# Side-chain swaps in a minibinder for a dithiol-disulfide isomerase

The target is a dithiol-disulfide isomerase from Lactobacillaceae.

Target sequence: MLELYLFINPIGTSCFNSEQNILRLAEVLKDQLKFRFIPFINLETISSMMVENSLPLNNLNLRNLLFQKAYQASLDYKAALFQGKKRGREFLLNLQQEIFENNISYCDQLVQQIAITSHLDWEMFTNDRRSNFTANSFRQDLQMAAEMKVHSYPTIVIYNLEGIDCGVSLTECNSYQLLEDLCNGKLNDLLINQDNSKNQNIPHLHTL

Starting binder sequence: PLSEPDRRAIARYEARKHRKPITRAEVVAAMRDLREEFAATGEAVSVDLQEYELTLVPLPGSPSRR

Structure prediction before any mutation:
């Protein structure tokens, strides 16, 4: 079974295409793929938001505001996930559509609208978004990003590729076809052929 | 003065202007080179393919390779 982690900024403009590509890939691979969308924040993700939005890089107030919004959006996504992967994913995608299509700033009024349209229990969500359990869950995501050497968004990390004993990480990959070729073994067949032997038969690939 | 995170964010944004498709052969060659370096060091190794950054990372909790 392939394990795929997409590291995102929930309010970052470039994540939606990668998220859609992963959802499409999951429909093709079905139970051969397990995937997670992982929120993270660091100094470079905030810088990326400043650059992507043409904001003056020396404006510390805007930088702090974007940090606060990205941090809260990350907690809110984690809180939504406590009500199930499907509902949490709906929250994330609905949130991004409102921000990017309607140019709506991240705020509590937007969050309440998105939680309702994503079929979340609002009282549970409100309690969870402030909880230590949610904060700890997000802290573990930040640790995972650091351990996997993820510095920017979007970044795809894939484990359990046949014949590859490490993770494969792709930063800013917008190519669905590259992802499919990598995950369905087409690129791996070329690597295994050259890696195993100059003239030897290749060990049979296992589908997981 | 620009911080390192700002410099990296700008460089990444500017690199998007010169995007071009990457062939399967280029990805395979890059993967082969990275696998050799990863086998020697056991540490994360990267290459900039202009449009993407391709990295091999250790398995979670794995020791460095010898």
């Amino acid at each position: 079974m392939l394990e795929l982690y997409l590291f995102i900024n929930p309010i970052g403009t470039s994540c939606f295409n990668s998220e859609q590509n992963i959802l499409r890939l999951a429909e093709v691979l079905k139970d051969q793929l397990k995937f997670r969308f992982i929120p993270f924040i660091n100094l470079e993700t905030i810088s990326s938001m400043m650059v992507e939005n043409s904001l003056p890089l020396n404006n510390l107030n805007l930088r702090n505001l974007l940090f606060q919004k990205a941090y809260q959006a990350s907690l809110d996504y984690k809180a939504a996930l406590f009500q199930g992967k499907k509902r949490g994913r709906e929250f994330l995608l609905n949130l991004q559509q409102e921000i990017f299509e309607n140019n709506i700033s991240y705020c509590d009024q937007l969050v309440q609208q998105i939680a309702i349209t994503s079929h979340l229990d609002w009282e549970m969500f409100t309690n969870d978004r402030r909880s230590n359990f949610t904060a700890n869950s997000f802290r573990q995501d930040l640790q995972m990003a650091a351990e996997m050497k993820v510095h920017s968004y979007p970044t795809i990390v894939i484990y359990n590729l046949e014949g590859i004993d490490c993770g494969v990480s792709l930063t800013e990959c917008n190519s669905y076809q590259l992802l499919e070729d990598l995950c369905n073994g087409k690129l791996n067949d070329l690597l295994i052929n050259q890696d195993n032997s100059k003239n030897q038969n290749i060990p049979h690939l296992h589908t997981l | 003065p620009l911080s390192e995170p700002d410099r990296r964010a700008i460089a990444r944004y500017e690199a998007r202007k010169h995007r071009k498709p990457i062939t399967r052969a280029e990805v395979v060659a890059a993967m082969r080179d990275l696998r050799e370096e990863f086998a020697a060091t056991g540490e994360a190794v990267s290459v900039d393919l202009q449009e993407y950054e391709l990295t091999l990372v250790p398995l979670p909790g794995s020791p460095s390779r010898r």

All structures and binding changes here come from computation, not measurement.

## L56K

What happens when the binder's Leu56, on its second strand, becomes lysine? The swap is predicted to impair binding. Leucine rests against the target's Cys166 and Val168, whereas lysine keeps only Cys166, and a backbone hydrogen bond from binder Glu53 to target Thr171 also disappears. A charged tip probably suits this nonpolar patch poorly. The starting design remains our baseline, the design against which the next variant is judged.

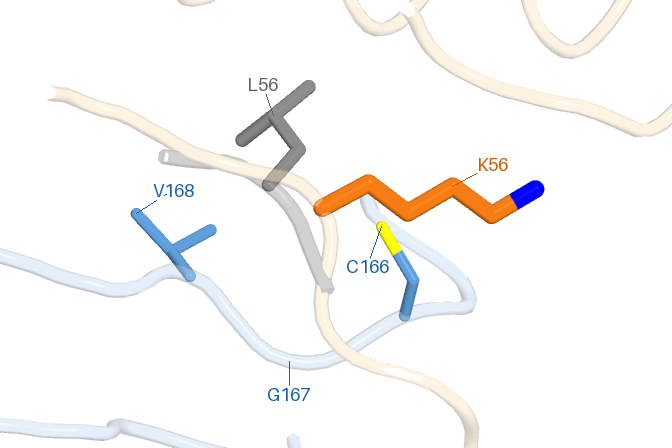
L56K beside target Cys166, Gly167 and Val168, with the old side chain in gray, the new one in orange and target residues in blue. Each close-up shows one of several predicted models, with close polar atoms joined by dashes; the text goes by what most predictions agree on, which may be fewer bonds.

## V57N

And if the next binder residue, Val57, becomes asparagine? Predicted binding improves. Valine touches the target's Lys149, Tyr159 and Gly167; asparagine gives up that packing but preserves the backbone hydrogen bond to Gly167. These contacts do not explain the gain. V57N joins the baseline.

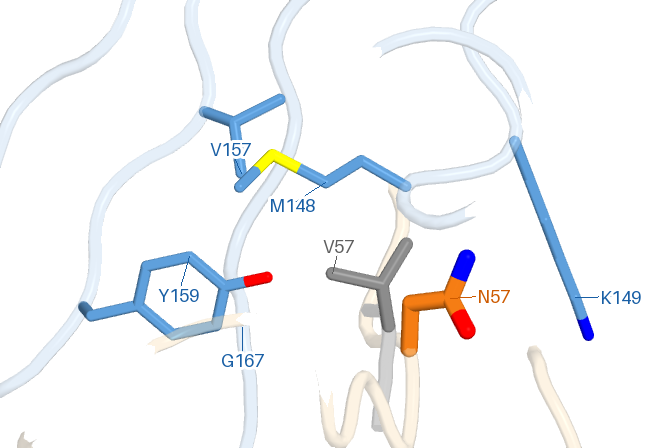
V57N with target Lys149, Tyr159 and Gly167.

## R24F and N57P

How does the binder fare with phenylalanine for Arg24 in its second helix and proline for Asn57? This pair is predicted to impair binding severely. Phe24 trades a salt bridge with target Asp181 for contact with target Leu187 and Leu190. Pro57 loses the backbone hydrogen bond to target Gly167.

Proline has no amide hydrogen to donate and fits poorly in a paired strand, so it is a plausible culprit, although this variant cannot separate the swaps. The baseline stays as it is.

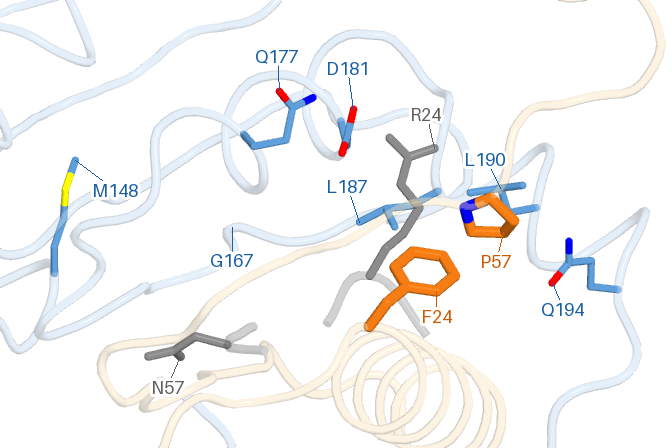
R24F and N57P, with target residues including Gly167, Asp181, Leu187 and Leu190.

## I10E and V47W

What about glutamate for Ile10 in the binder's first helix, together with tryptophan for Val47 in its first strand? Modelled binding is greatly impaired. In the baseline, Ile10 lies against target Leu57, and Val47 has no lasting contact with the target. The variant cannot be placed reliably, so we have no new contacts to read. A charge beside leucine could be costly, or the bulky tryptophan could disturb the binder's fold. Neither swap is kept.

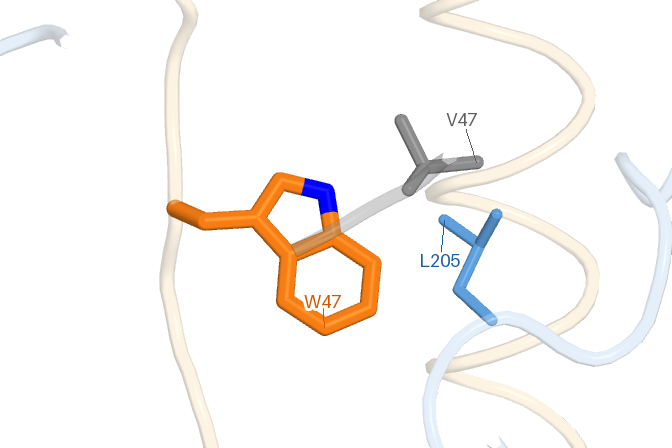
V47W near target Leu205, with the variant superimposed on the baseline's pose.

## R24F and Y52M

Suppose R24F is paired with methionine for Tyr52, on the binder's second strand: what then? The combination is predicted to improve binding. Where Arg24 forms a salt bridge with target Asp181, Phe24 settles among the target's Leu178, Asp181, Leu182, Lys186, Leu187 and Leu190. Met52 retains tyrosine's target partners, Leu170, Cys173 and Leu178.

An aromatic ring plausibly suits that leucine-rich surface better than arginine does, though the credit belongs to the pair. The result also strengthens our suspicion of the earlier proline. Both swaps enter the baseline.

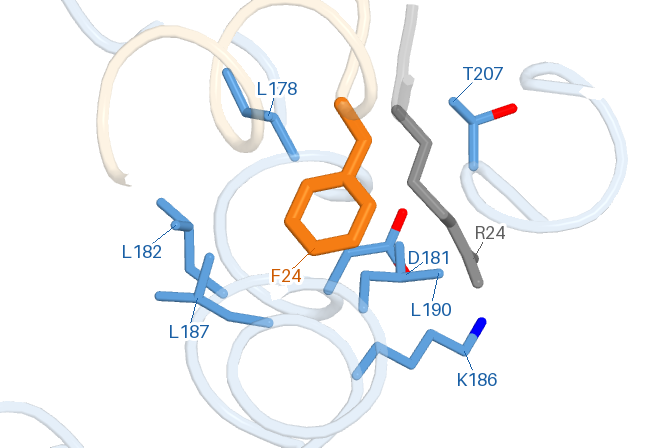
R24F among target Leu178, Asp181, Leu182, Lys186, Leu187 and Leu190.

## V27I and M52S

Does it matter if the binder's Val27, in the second helix, grows to isoleucine while Met52 shrinks to serine? Predicted binding is about the same. Ile27 keeps target Leu178 and reaches Leu182 as well. Ser52 gives up methionine's packing but hydrogen-bonds to the backbone of target Thr171 and Glu172. Gains and losses may cancel, or both swaps may matter little. The baseline keeps Val27 and Met52.

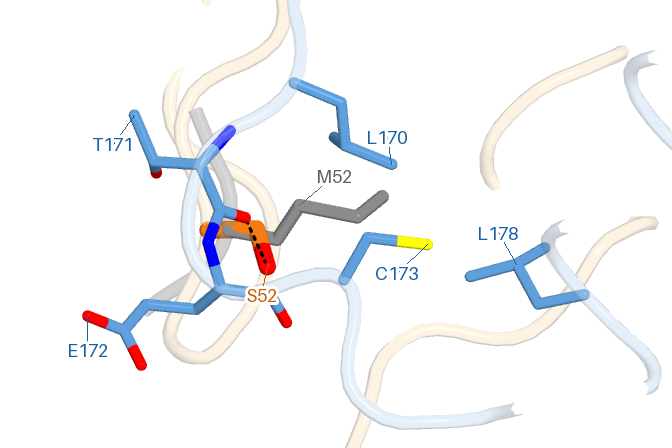
M52S alongside target Leu170, Thr171, Glu172, Cys173 and Leu178.

## A9T and F24N

What do we expect from threonine for Ala9, in the binder's first helix, plus asparagine for Phe24? Together they impair computed binding. Thr9 adds target Val51 to alanine's contacts with Ser47 and Ser48. Asn24 hydrogen-bonds to target Asp181 but, of the leucines the ring touches, retains only Leu187.

Arginine and asparagine both engage that aspartate, yet covering the nonpolar surface around it seems more valuable. Thr9 may share the blame, and we keep neither swap.

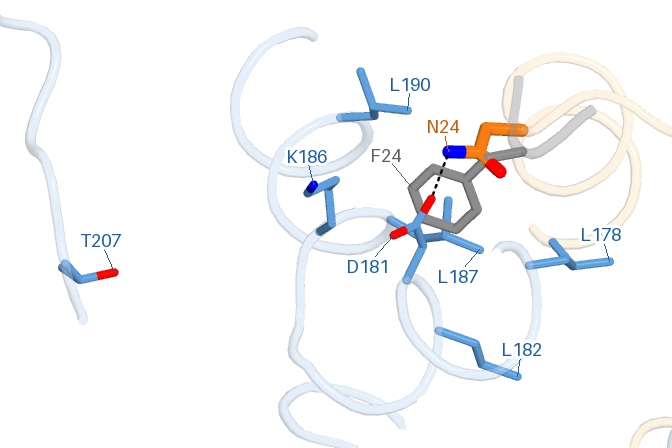
F24N with target Asp181 and the surrounding Leu178, Leu182, Leu187 and Leu190.

## D6F and D33F

What if phenylalanines replace the binder's Asp6 and Asp33, one in each helix? The model predicts sharply impaired binding. Asp6 hydrogen-bonds to target Ser47, touches Leu57 and forms a salt bridge with Arg63. Phe6 touches the same residues but makes neither polar interaction. Phe33 reaches target Leu205, where aspartate has no regular partner.

Losing the interactions of Asp6 is the likelier cause, although it is not tested alone. Both aspartates stay.

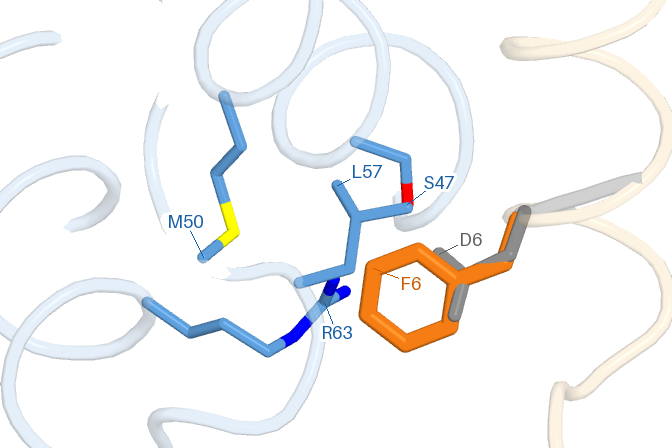
D6F next to target Ser47, Met50, Leu57 and Arg63.

## E53A

What follows from trimming the binder's Glu53, on the second strand, to alanine? Binding is predicted to be impaired. The backbone hydrogen bonds to target Thr171 survive, but packing against that threonine is lost, as is the contact between binder Glu51 and target Glu172. Even in a strand paired through its backbone, the side chain appears to contribute. We retain Glu53.

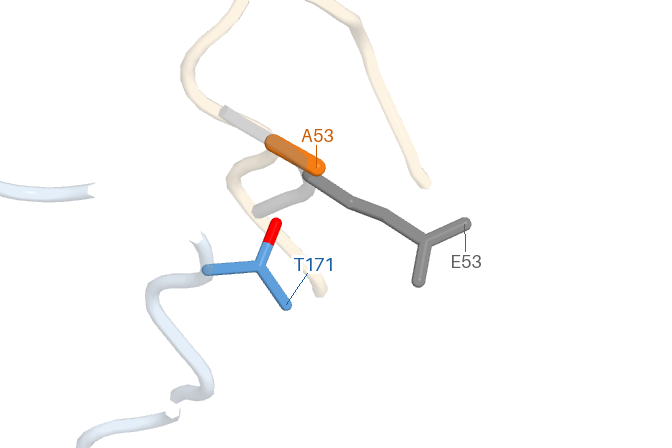
E53A beside target Thr171.

## F38E

How about glutamate in place of Phe38, in the binder's second helix? This swap is predicted to impair binding heavily. The ring leans on target Cys166, while glutamate finds no stable partner. Along the same helix, binder Phe24, Arg32 and Arg35 lose their packing against target Leu182, Gln194 and Leu191, respectively. Phe38 may therefore help seat the whole helix, and it stays.

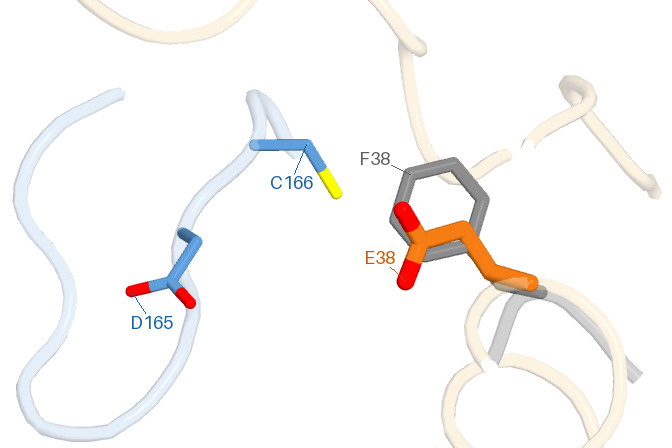
F38E near target Asp165 and Cys166.

## E51G

What happens when Glu51, in the binder loop just before the second strand, becomes glycine? The computed result is improved binding. Glutamate sits against the target's Glu172, whereas glycine only grazes Thr171 and Glu172. Elsewhere, binder Arg19 gains a hydrogen bond to the backbone of target Glu172, and binder Ile22 meets target Leu178.

Removing one of two neighboring negative charges may relieve repulsion, and glycine's flexibility may help the loop settle. E51G is carried forward.

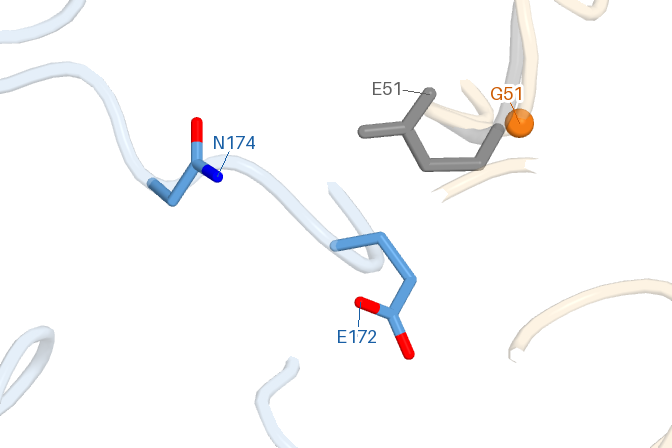
E51G with target Glu172 and Asn174.

## R12Q

How does glutamine compare with the binder's Arg12, in the first helix? It leaves predicted binding essentially unchanged. Arginine forms salt bridges with target Glu44 and Glu172. Glutamine loses both, but hydrogen-bonds to Glu172 and to the backbone of target Tyr153. These neutral bonds may compensate, especially since salt bridges near water can have little net value. Arg12 remains in the baseline.

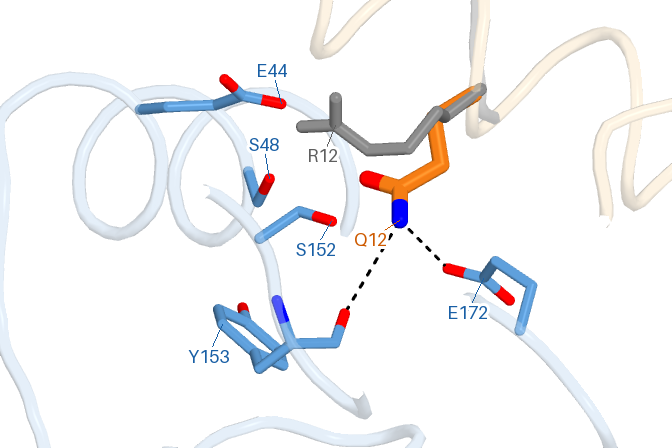
R12Q amid target Glu44, Ser152, Tyr153 and Glu172.

## P63G

And glycine for Pro63, in the loop at the binder's tail? Modelled binding hardly moves. Neither residue has a persistent contact with the target, which probably explains the indifference. Binder Arg32 gains a hydrogen bond to the backbone of target Leu190, without evident benefit. We leave the baseline alone.

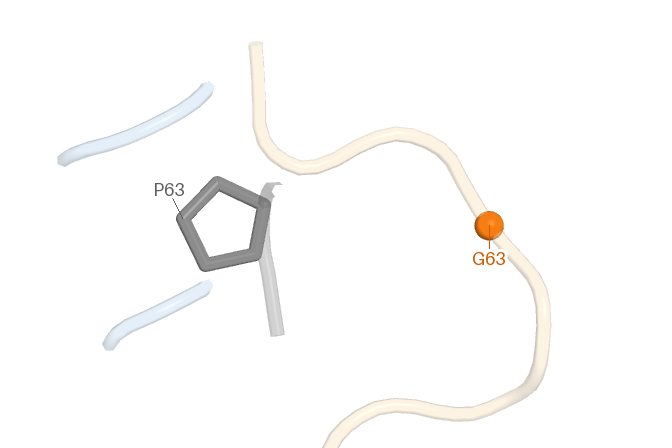
P63G with the earlier binder superimposed on the new pose and no target residue near enough to show.

## P5T

What does threonine do in place of Pro5, early in the binder's first helix? The prediction is no appreciable change in binding. Thr5 preserves proline's packing against target Leu43 and Glu44 and adds a hydrogen bond to Ser47. That bond may merely replace one with water, so an extra contact need not be a gain. The swap is not adopted.

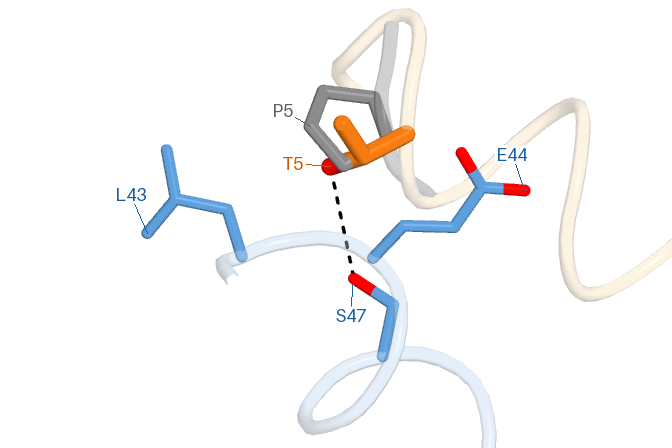
P5T beside target Leu43, Glu44 and Ser47.

## L54Y

What comes of exchanging Leu54, in the middle of the binder's second strand, for tyrosine? Binding is strongly impaired in the prediction. Both side chains touch target Leu170, but other contacts give way. Binder Met52 loses target Leu178, binder Leu59 loses target Tyr159, and binder Arg19 loses its bond to the backbone of target Glu172. The larger ring, with its polar hydroxyl, probably fits only by displacing its neighbors. Leu54 stays.

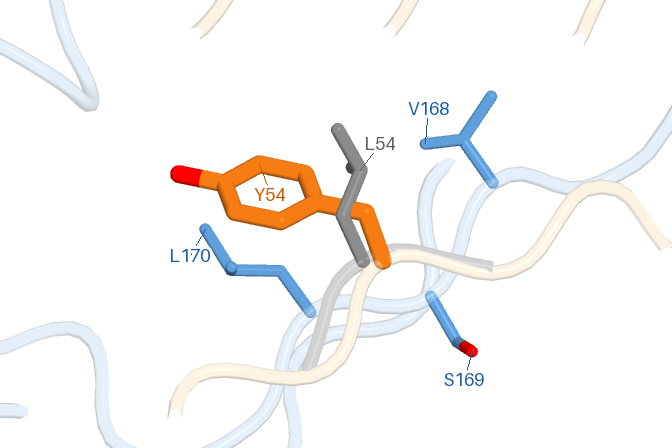
L54Y against target Val168, Ser169 and Leu170.

## S64A

Does alanine for Ser64, in the binder's tail, shift the balance? Computed binding holds about level. Serine has no settled target partner, and alanine merely brushes target Met144, so the hydroxyl appears to matter little to the interface. The baseline keeps serine.

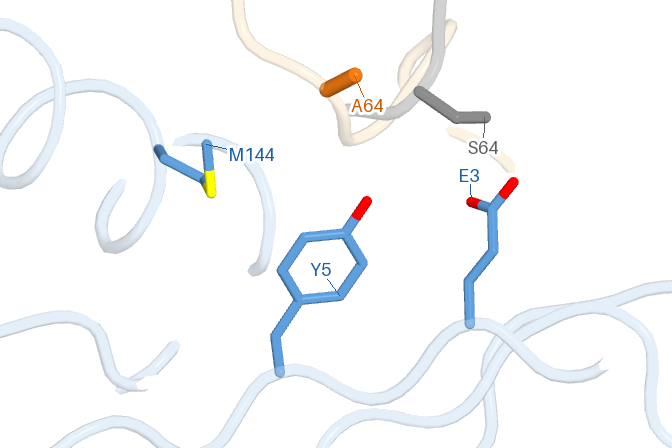
S64A with target Glu3, Tyr5 and Met144.

## L56I

What if the binder's Leu56 becomes its isomer, isoleucine? The swap is predicted to impair binding. Leucine's packing against target Cys166 and Val168 dwindles to glancing contact with Cys166 and Gly167, and binder Leu59 loses target Tyr159. New polar contacts elsewhere, including a salt bridge from binder Arg66 to target Glu147, do not make up the difference.

Lysine and isoleucine both lose target Val168, which suggests that leucine's shape matters along with its nonpolar character. We keep Leu56.

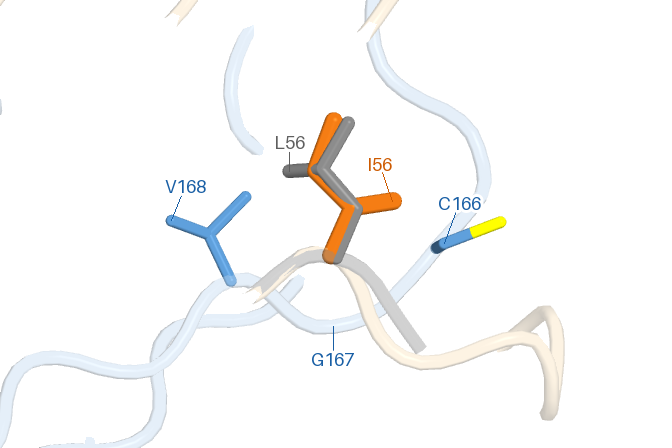
L56I beside target Cys166, Gly167 and Val168.

## T23D

What is the effect of aspartate for Thr23, in the loop leading into the binder's second helix? Predicted binding is much as before. Threonine only skims target Leu178, and aspartate makes no consistent contact. Binder Phe24 loses target Leu178 while binder Arg32 gains a hydrogen bond to target Gln194, changes that may offset each other. The swap is not carried forward.

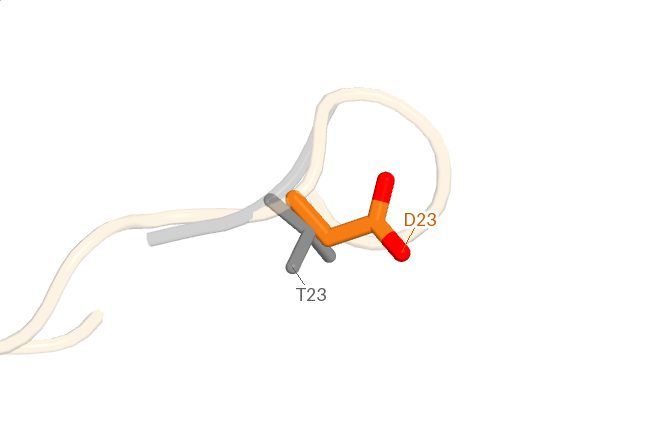
T23D, with no target residue close enough to be shown.

## What this target wants from a binder

The best design overall carries R24F, E51G, Y52M and V57N, which together are predicted to improve binding greatly over the start. Its interface is modelled with confidence.

Its sequence: PLSEPDRRAIARYEARKHRKPITFAEVVAAMRDLREEFAATGEAVSVDLQGMELTLNPLPGSPSRR

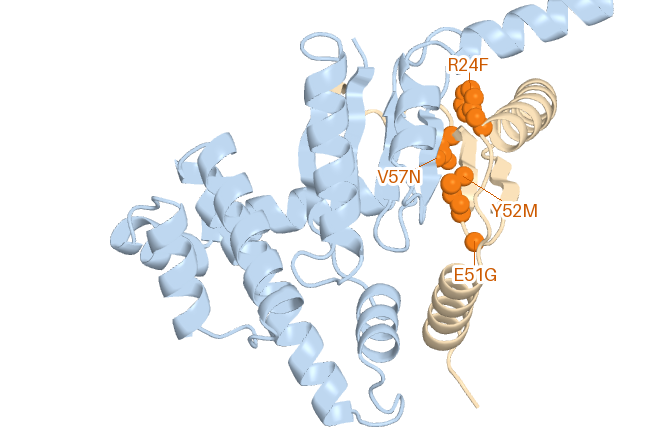
The whole final complex, with the target in pale blue, the binder in pale orange and side chains that differ from the start as orange spheres.

The predictions favor a binder strand whose positions 53, 55 and 57 pair, backbone to backbone, with the target's Thr171, Ser169 and Gly167. Along that strand, they prefer leucine at 54 and 56, glutamate over alanine at 53, and asparagine over valine at 57. Methionine serves at 52, though it is not shown to be essential. Just before the strand, glycine at 51 does better than a negative charge beside target Glu172.

On the binder's second helix, the predictions favor phenylalanine at 38 against target Cys166 and, on the evidence of paired swaps, phenylalanine at 24 on the leucine-rich patch. On the first helix, paired swaps likewise argue for keeping Asp6 opposite target Ser47 and Arg63, and Ile10 against target Leu57. Binder positions 5, 12, 23, 63 and 64 tolerate the alternatives tried.

What the predictions discourage in the binder is a charge in place of the nonpolar side chains at 38 or 56, a bulky ring at 54, branching next to the backbone at 56, and probably proline at 57, where the backbone has a hydrogen bond to make.